# Interface mutations in a nanobody designed against XisI

The target is the XisI protein from Cyanobacteriota.

Target sequence: MRSLSGGDCRMERVEQYRQSIRQILMSHATFESGNSDIESQLVFDTEHDHYQLLKVGWEGLKRVYNCIIHLDIKDGKIWIQRNMTDVDIARELVEIGVPKEHIILGLHPPYKRPYTGYGVA

Starting nanobody, numbered sequentially along the chain: EVQLVESGGGLVQPGRSLTLSCAASGFTVSTYVMGWYRQAPGKQRELVAAIFRRRTNYADSVKGRFTISRDNAKNSIYLQMNSLRPEDTALYYCARLDLEGDRIVDVWGQGTQVTVSS

Here is the predicted structure of the unmutated complex.
């Protein structure tokens, strides 16, 4: 028997990407380090494939409201839209098994992307 | 069936060490954020340590004393607990984390009791 068409594999691959994104973002969520005024929030929009880690709260009188990581899935590829951590999330995705050509560094302008070693939209 | 089975709890004197083990079945531990939680009497269950790939996180109260680790060949995670204190007395749970819907922990173990007293 010949193998099935690529369409079924593509749908399973996208679901694997969703699971990998959830696990990566959850792993970047931190404990509240005794400061109950700042919270890590995971915001997953699975209908449109937008995935964020936010810090929300107060540091003294200063409002804290920052998106730390923002990942999207667009046309079967993972877009890194924002990364305010010191961790290379693109490398983490490769280590989980995501091909480099399916990782788009959306935090770089389009003309720089061909020179990154990752995918182009 | 997805299951998590803890072992290694017991009664120990302050300052001593214990190693907790959690054997997982029905899934591969290396693809999930895994954690140890504990619940002291009259308290809410709290996260103690978590591991995903090479990254680990610890509660401030145990940092420097406890170490979480994973053995992929045995599909297991561990909690090495050093310099135990009476306030570490709790029921310790292994957990698999996956936020789908309204909860972050989707699988709990049965728990193993750790009691630290003279």
């Amino acid at each position: 028997m010949r193998s099935l068409s690529g369409g079924d594999c593509r749908m399973e691959r996208v679901e694997q990407y969703r699971q990998s994104i959830r696990q990566i973002l959850m792993s970047h969520a931190t404990f509240e380090s005794g400061n109950s005024d700042i919270e890590s929030q995971l915001v997953f929009d699975t209908e449109h494939d937008h995935y964020q880690l936010l810090k929300v709260g107060w540091e003294g009188l200063k409002r804290v409201y920052n998106c730390i990581i923002h990942l999207d899935i667009k046309d079967g590829k993972i877009w890194i839209q924002r990364n305010m951590t010191d961790v290379d999330i693109a490398r983490e995705l490769v280590e989980i098994g995501v091909p480099k050509e399916h990782i788009i560094l959306g935090l770089h302008p389009p003309y720089k992307r061909p020179y990154t070693g990752y995918g182009v939209a | 069936e997805v299951q998590l089975v803890e072992s290694g709890g017991g009664l120990v004197q302050p300052g001593r060490s214990l190693t907790l083990s959690c054997a997982a079945s029905g899934f591969t531990v290396s693809t999930y954020v895994m954690g140890w939680y504990r619940q002291a009497p009259g308290k809410q269950r709290e996260l103690v340590a978590a591991i995903f790939r090479r990254r680990t996180n610890y509660a401030d109260s145990v940092k420097g004393r406890f170490t979480i680790s994973r053995d992929n060949a045995k599909n297991s995670i561990y909690l090495q607990m050093n310099s135990l204190r009476p306030e570490d007395t709790a029921l310790y749970y292994c957990a698999r984390l996956d936020l789908e819907g309204d909860r972050i922990v989707d699988v709990w173990g049965q728990g193993t009791q750790v009691t630290v007293s003279s």

All structures and effects on binding described here come from computational models of the complex, and none has been measured.

## Round 1: R54F and R55Y

Two arginines in the binder's CDR2 become aromatic. R54 forms a salt bridge with target E95 while lying near the like charge of target R91. R55 pairs with target E92, hydrogen-bonds to target S27 and rests against target H28.

The double mutation is expected to reduce affinity severely, and the starting design remains the current lead. The variant has no reliable predicted binding mode. Neither ring can replace a salt bridge to the target's glutamates, a plausible cause, although the two mutations cannot be weighed separately here.

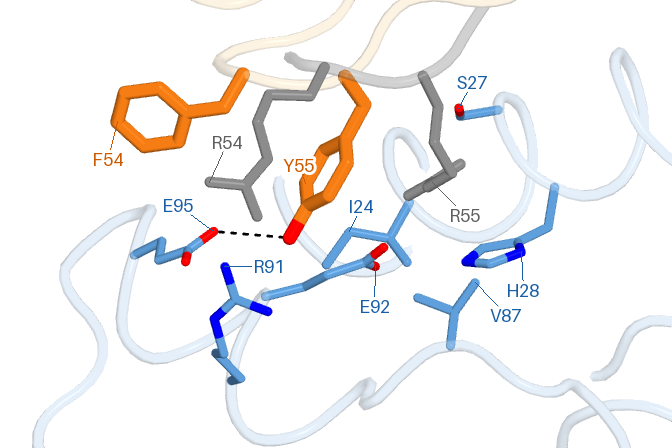
Binder mutations R54F and R55Y, with old side chains in gray, new ones in orange and target residues, including S27, H28, R91, E92 and E95, in blue. These views use one predicted model apiece and draw its polar contacts as dashes; some don't hold up in repeat predictions, and the text doesn't count them.

## Round 2: R55I and L97V

Isoleucine replaces binder R55, the partner of target S27, H28 and E92. In CDR3, valine replaces L97, which touches target M26 and makes a backbone hydrogen bond to target Q23.

A large reduction in affinity is expected, so the pair is discarded. The model cannot place this nanobody with confidence. Losing the arginine's charge and reach is a likely explanation, though the shorter side chain at 97 may contribute.

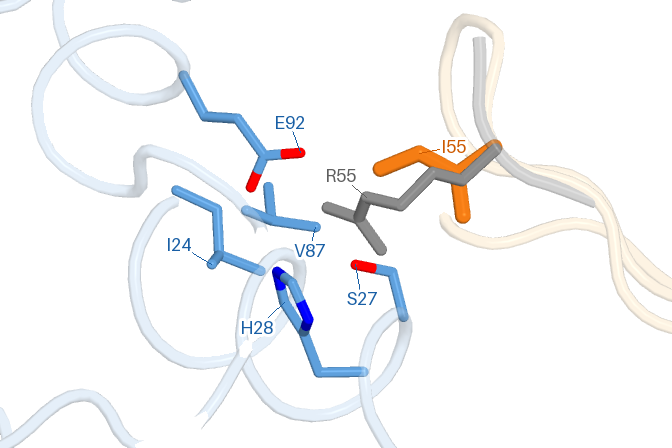
R55I superimposed on the earlier design's pose, beside target S27, H28, V87 and E92.

## Round 3: R53P and L97D

Binder R53, a CDR2 residue lying against target I96, becomes proline. Binder L97, next to target M26 and Q23, becomes aspartate.

Together they are expected to reduce affinity sharply, and neither is kept. No dependable arrangement of the complex emerges. Proline may distort CDR2, and a carboxylate is probably a poor neighbor for methionine, but either change could be responsible.

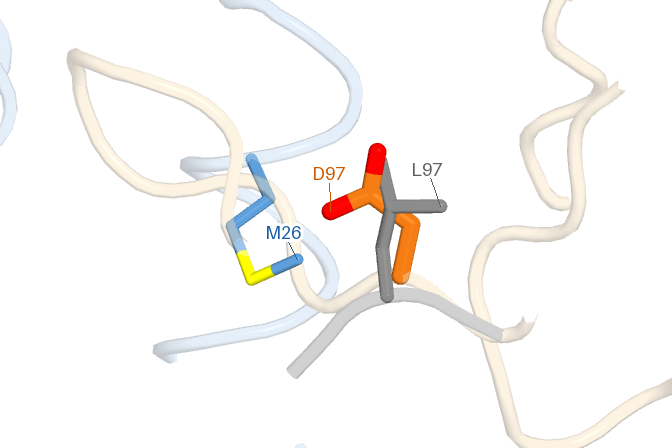
L97D near target M26, overlaid on the earlier design's pose.

## Round 4: F52S and E100D

The ring of binder F52 in CDR2 lies across target Q23, I24 and S27, and is cut back to serine. Binder E100 in CDR3, which leans on target R22 and forms a salt bridge with it, is shortened to aspartate.

Expected affinity falls steeply, leaving the current lead in place. The new contacts cannot be read with any certainty. Serine presumably leaves bare the helix surface that the ring covers, while aspartate keeps its charge but may reach the target arginine less easily.

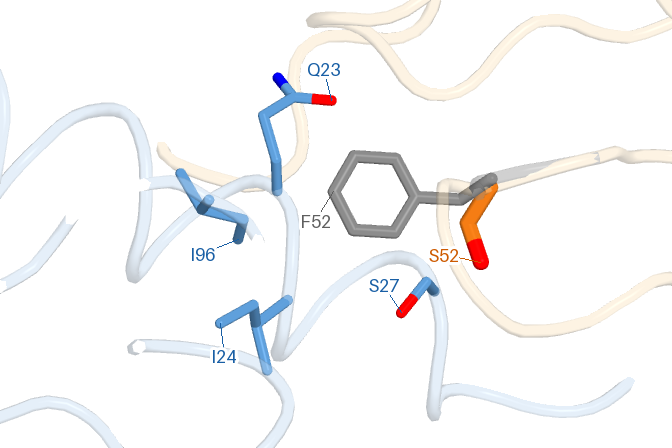
F52S mapped onto the earlier design's pose, with target Q23, I24, S27 and I96.

## Round 5: T31L and Y32E

These mutations fall in CDR1, where binder T31 makes a backbone hydrogen bond to target Q19 and binder Y32 sits against target Q23.

The combination is expected to reduce affinity greatly and is dropped. Its docking is too uncertain to interpret. Exchanging a broad ring for a charged side chain may remove useful packing against the helix, although this round does not separate that effect from the leucine's.

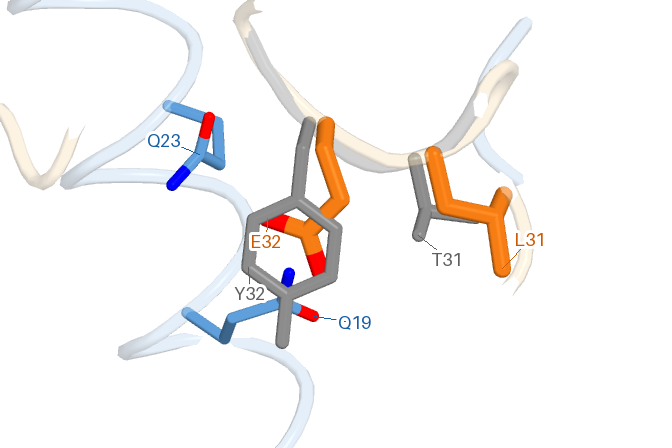
T31L and Y32E set on the earlier design's pose, next to target Q19 and Q23.

## Round 6: R54S

Binder R54 alone changes, from an arginine that pairs with target E95 and lies close to target R91 to a small, neutral serine.

Affinity is expected to stay about the same, and the current lead keeps its arginine. S54 makes no persistent contact with the target. The lost attraction to target E95 may be offset by relief from repulsion by target R91, which suggests that the worth of a salt bridge depends on the charges around it.

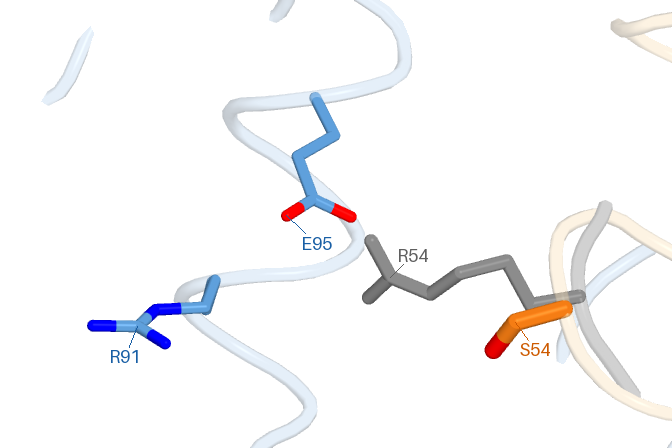
R54S with target R91 and E95.

## Round 7: T31I and L97F

Binder T31 and L97 both take larger, nonpolar side chains. Their backbones hydrogen-bond to target Q19 and Q23 respectively, and L97 also touches target M26.

This pair is expected to enhance affinity, and the variant becomes the current lead. Binder I31 only grazes target Q19 and Q23, while F97 keeps the backbone bond to Q23 without a steady contact with target M26. These contacts do not explain the gain, and neither mutation can be credited alone.

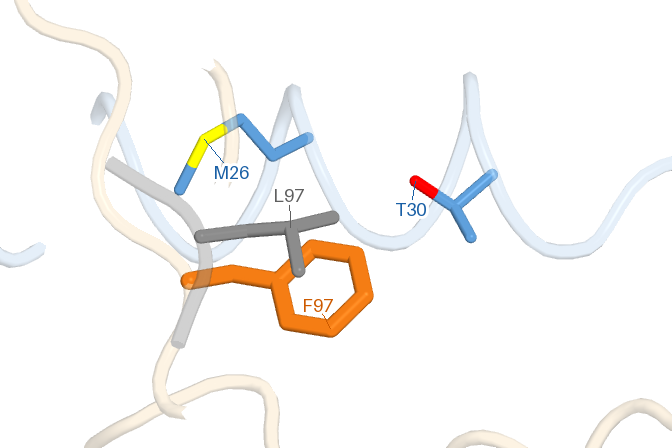
L97F alongside target M26 and T30.

## Round 8: R55H

Histidine replaces binder R55. In the current lead, this arginine hydrogen-bonds to target S27 and H28, lies against target H28, F31 and V87, and forms a salt bridge with target E92.

The single mutation is expected to reduce affinity drastically, so R55 stays. No trustworthy complex is predicted. Histidine is shorter and mostly neutral, and probably cannot link the two target helices as arginine does. Set beside round 6, this indicates that adjacent arginines, each in a salt bridge, can differ greatly in importance.

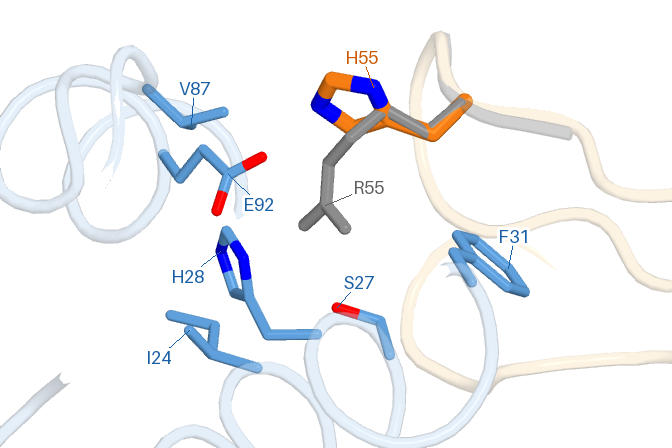
R55H among target S27, H28, F31, V87 and E92.

## Round 9: F52Y

A hydroxyl is added to binder F52, whose ring contacts target Q23, I24, S27 and F31.

The expected result is a large reduction in affinity, and phenylalanine is retained. Y52 still meets target Q23, I24 and S27 but loses F31. Elsewhere, binder Y32 and F97 lose their interactions with target Q23, and binder D98 loses its salt bridge to target R22. Binder L99 picks up contacts with target Q19 and Q23 and a backbone hydrogen bond to target R22. The hydroxyl seems to fit poorly in a snug site, shifting the nanobody enough to disturb the other loops.

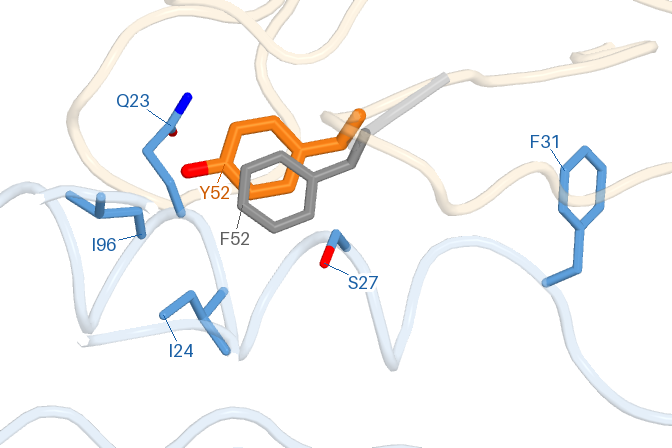
F52Y with target Q23, I24, S27, F31 and I96.

## Round 10: N57Y

Binder N57 in CDR2 touches target F31 and hydrogen-bonds to the backbone of target T30. It becomes tyrosine.

The mutation is expected to enhance affinity and joins the current lead. Y57 gives up the hydrogen bond and stays against target F31. An aromatic ring probably offers this phenylalanine a better packing surface, worth more than a polar bond that water could also supply.

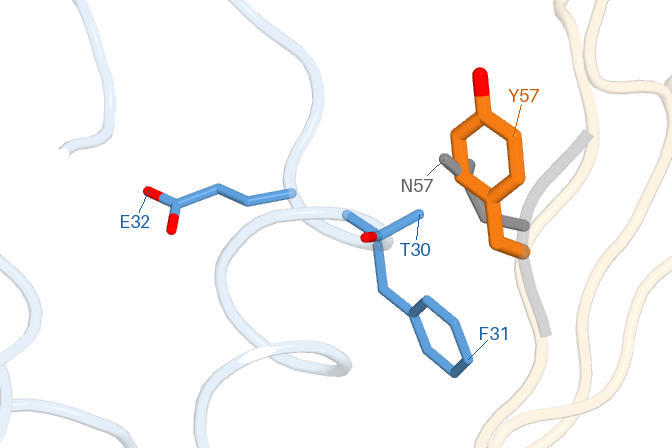
N57Y beside target T30, F31 and E32.

## Round 11: V33T

Threonine replaces binder V33 in CDR1, exchanging a methyl group for a hydroxyl. The valine nestles against target Q23, S27 and F31, and its backbone hydrogen-bonds to Q23.

Affinity is expected to be much reduced, and the valine stays. The prediction yields no well-defined binding geometry. Because the two side chains have nearly the same shape, polarity is the likely cause: the hydroxyl may have to shed water without finding a partner.

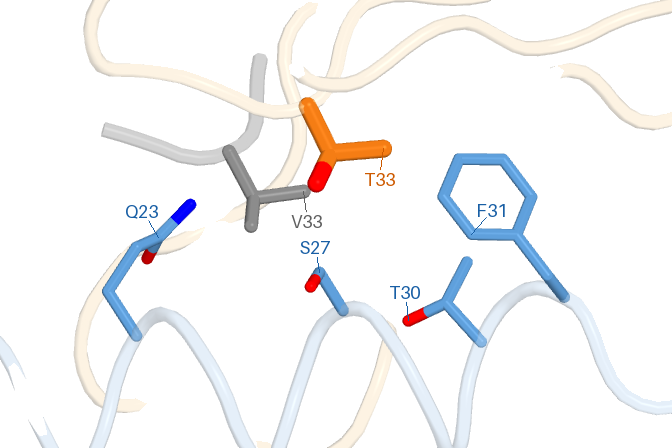
V33T facing target Q23, S27, T30 and F31.

## Round 12: Y57K

Binder Y57, which rests on target F31, becomes lysine.

This change is expected to reduce affinity and is not adopted. K57 touches target F31 and restores the hydrogen bond to the target T30 backbone. Binder I31, R53 and L99 gain contacts with target Q19, E92 and L42 respectively, while binder F52, R53 and R55 lose theirs with target I96, the E95 backbone and V87. Asparagine and lysine both bond to target T30 and both trail tyrosine, suggesting that aromatic packing matters more here.

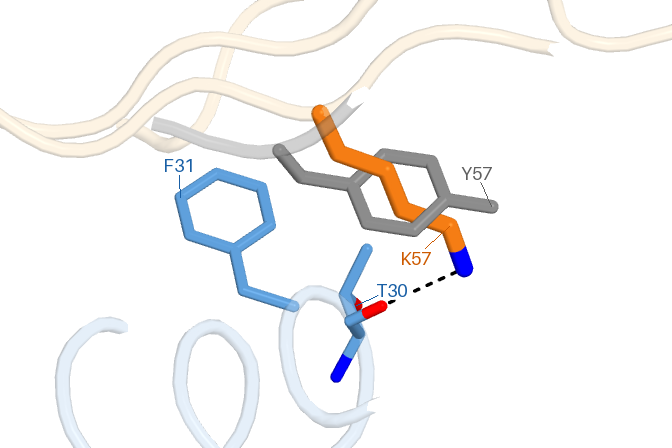
Y57K next to target T30 and F31.

## Round 13: I31R and F97N

Two nonpolar binder residues turn polar: I31, which now contacts target I96, and F97, whose backbone bonds to target Q23.

A reduction in affinity is expected, so the current lead is unchanged. Binder R31 hydrogen-bonds to target Q19, S20 and the backbone of I96, and binder N97 keeps the Q23 bond while touching target M26. Binder R53 takes over from F52 against target I96, and binder L99 reaches target L42. The added hydrogen bonds may not repay the cost of stripping water from polar groups, though each mutation's share is unknown.

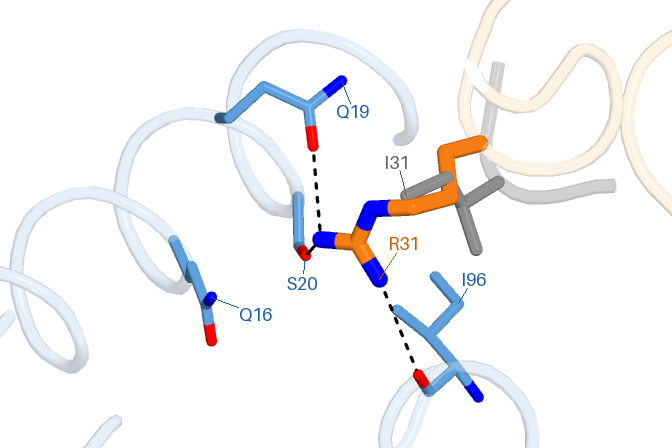
I31R with target Q16, Q19, S20 and I96.

## Round 14: I31L and Y32F

Binder I31, in contact with target I96, becomes its isomer leucine. Binder Y32, lying along target Q19 and Q23, loses its hydroxyl.

The expected affinity is essentially unchanged, and the pair is not carried forward. Binder F32 preserves the tyrosine's contacts, L31 only brushes target Q19, Q23 and I96, and binder R53 gains a contact with target I96. The ring at 32 appears to matter more than its hydroxyl. Leucine's acceptability here also points to Y32E as the likelier problem in round 5.

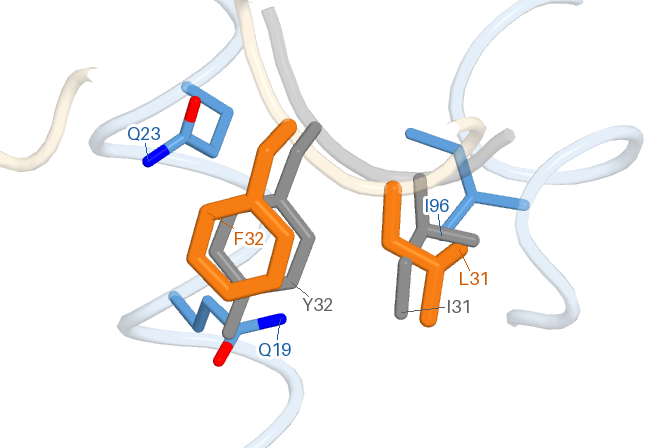
I31L and Y32F near target Q19, Q23 and I96.

## Round 15: Y32T and A50I

Threonine replaces binder Y32 beside target Q19 and Q23. In CDR2, isoleucine replaces A50, whose methyl group touches target F31.

These mutations are expected to reduce affinity heavily and are set aside. The nanobody's position on the target becomes uncertain. Removing the ring may leave a gap, enlarging the alanine may crowd target F31, or both may happen.

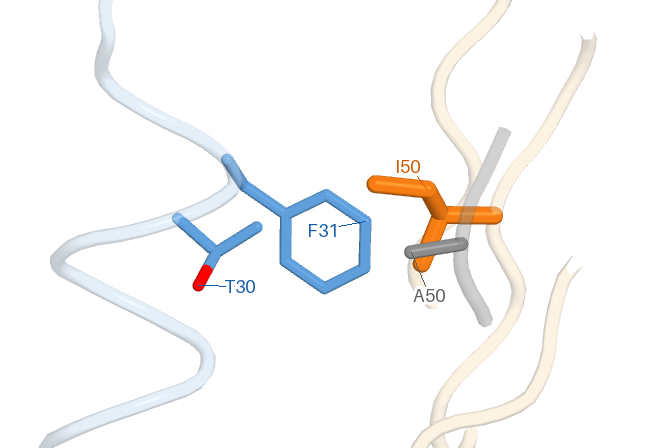
A50I opposite target T30 and F31.

## Round 16: R54S and D98E

Both mutations alter salt bridges: binder R54 pairs with target E95, and binder D98 in CDR3 pairs with target R22.

A steep loss of affinity is expected, and the current lead stands. The model offers no reliable contacts for the variant. Since R54S alone is roughly neutral in an earlier background, suspicion falls on D98E. Glutamate preserves the charge, but its extra methylene may put the carboxylate out of position.

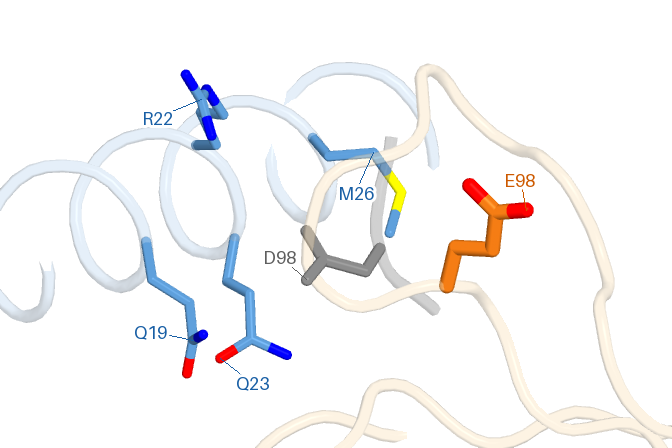
D98E amid target Q19, R22, Q23 and M26.

## Round 17: F52W and R55N

Binder F52, surrounded by target Q23, I24, S27, F31 and I96, grows to tryptophan. Binder R55, which engages target S27, H28, F31, V87 and E92, shrinks to asparagine.

The pair is expected to reduce affinity by a wide margin and is rejected. No convincing docked structure results. Both positions prove sensitive to single mutations in rounds 8 and 9, so an oversized ring and a missing charge are each plausible causes.

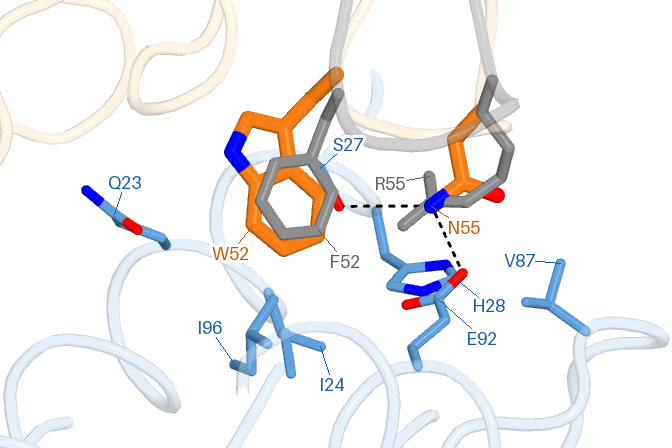
F52W and R55N with target Q23, I24, S27, H28, E92 and I96.

## Round 18: T28P and R53A

Binder T28 in CDR1, which has no lasting contact with the target, becomes proline. Binder R53, which lies against target E95 and hydrogen-bonds to its backbone, becomes alanine.

Enhanced affinity is expected, and both mutations enter the current lead. P28 likewise makes no steady contact, A53 sits against target E92, and binder R55 loses its hydrogen bond to target H28. The contacts give no clear reason for the improvement. Proline might stiffen CDR1, or alanine might spare the cost of immobilizing a long side chain, but neither is tested alone.

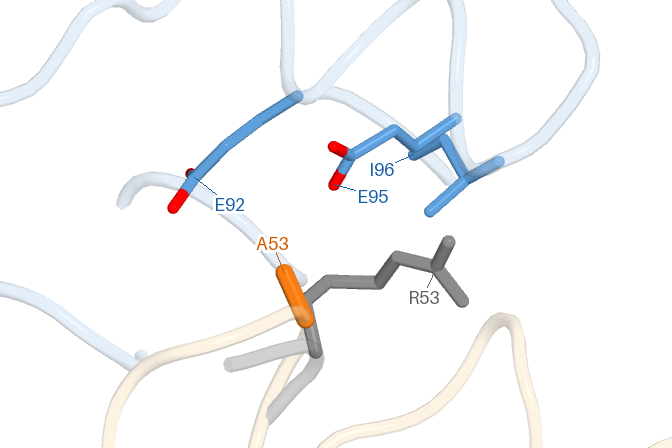
R53A beside target E92, E95 and I96.

## Round 19: R55N and Y57L

Asparagine replaces binder R55, which bonds to target S27 and E92 and touches target H28, F31 and V87. Leucine replaces binder Y57 against target F31.

The variant is expected to have greatly reduced affinity and is not kept. Its binding mode is unresolved in the prediction. Loss of the arginine probably suffices, as every variant lacking it fares similarly, though removing the ring at 57 may add to the cost.

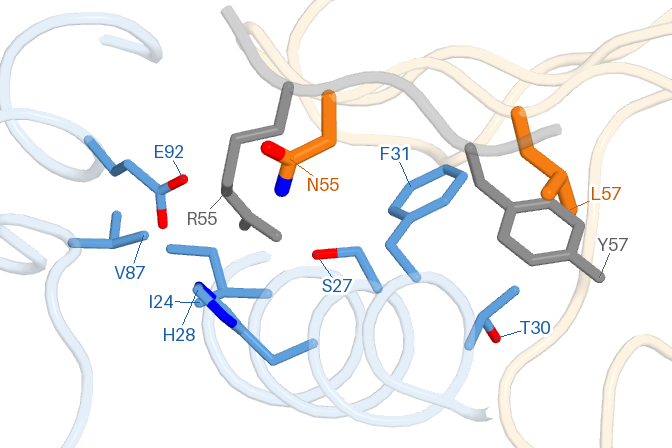
R55N and Y57L among target S27, H28, T30, F31, V87 and E92.

## What the predictions favor against XisI

The best design is the lead from round 18, carrying T28P, T31I, R53A, N57Y and L97F. Its interface is modelled with confidence, and the mutations together are expected to enhance affinity greatly over the starting nanobody.

Final sequence: EVQLVESGGGLVQPGRSLTLSCAASGFPVSIYVMGWYRQAPGKQRELVAAIFARRTYYADSVKGRFTISRDNAKNSIYLQMNSLRPEDTALYYCARFDLEGDRIVDVWGQGTQVTVSS

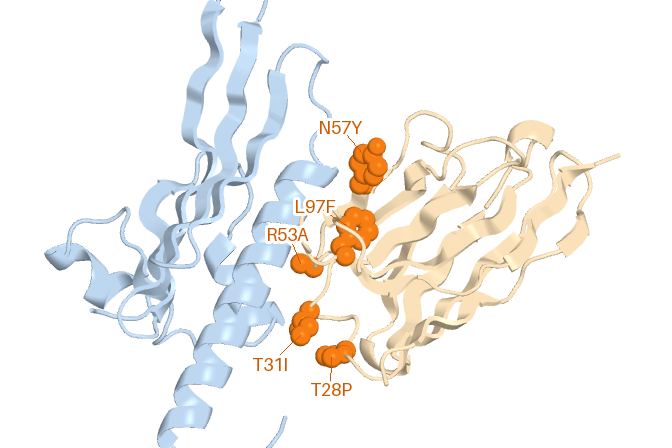
The whole final complex, with the target in pale blue, the binder in pale orange and the side chains that differ from the start as orange spheres.

The predictions favor a binder that covers the target helix from Q19 to F31 and reaches across to target E92 and I96. The clearest requirements are binder R55, F52 and V33, each sensitive to a single substitution. Position 55 calls for a long, positive side chain that can join target S27 to E92. Positions 52 and 33 call for closely fitting nonpolar groups, and introducing a hydroxyl at either brings a large predicted loss.

Around this core, the models prefer an aromatic ring at binder 57 against target F31, and accept tyrosine or phenylalanine at binder 32 against target Q19 and Q23. Target Q23 also hydrogen-bonds to the binder backbone at 33 and 97. Evidence from paired mutations, which is less certain, supports a small residue at binder 50, aspartate at 98 for target R22, nonpolar residues at 31 and 97, and proline at 28 together with alanine at 53. The charge at binder 54 appears dispensable.

The changes to avoid are those that shorten or neutralize binder R55, alter the size or polarity of the closely packed core, or trade nonpolar packing for extra hydrogen bonds at the edge of the interface.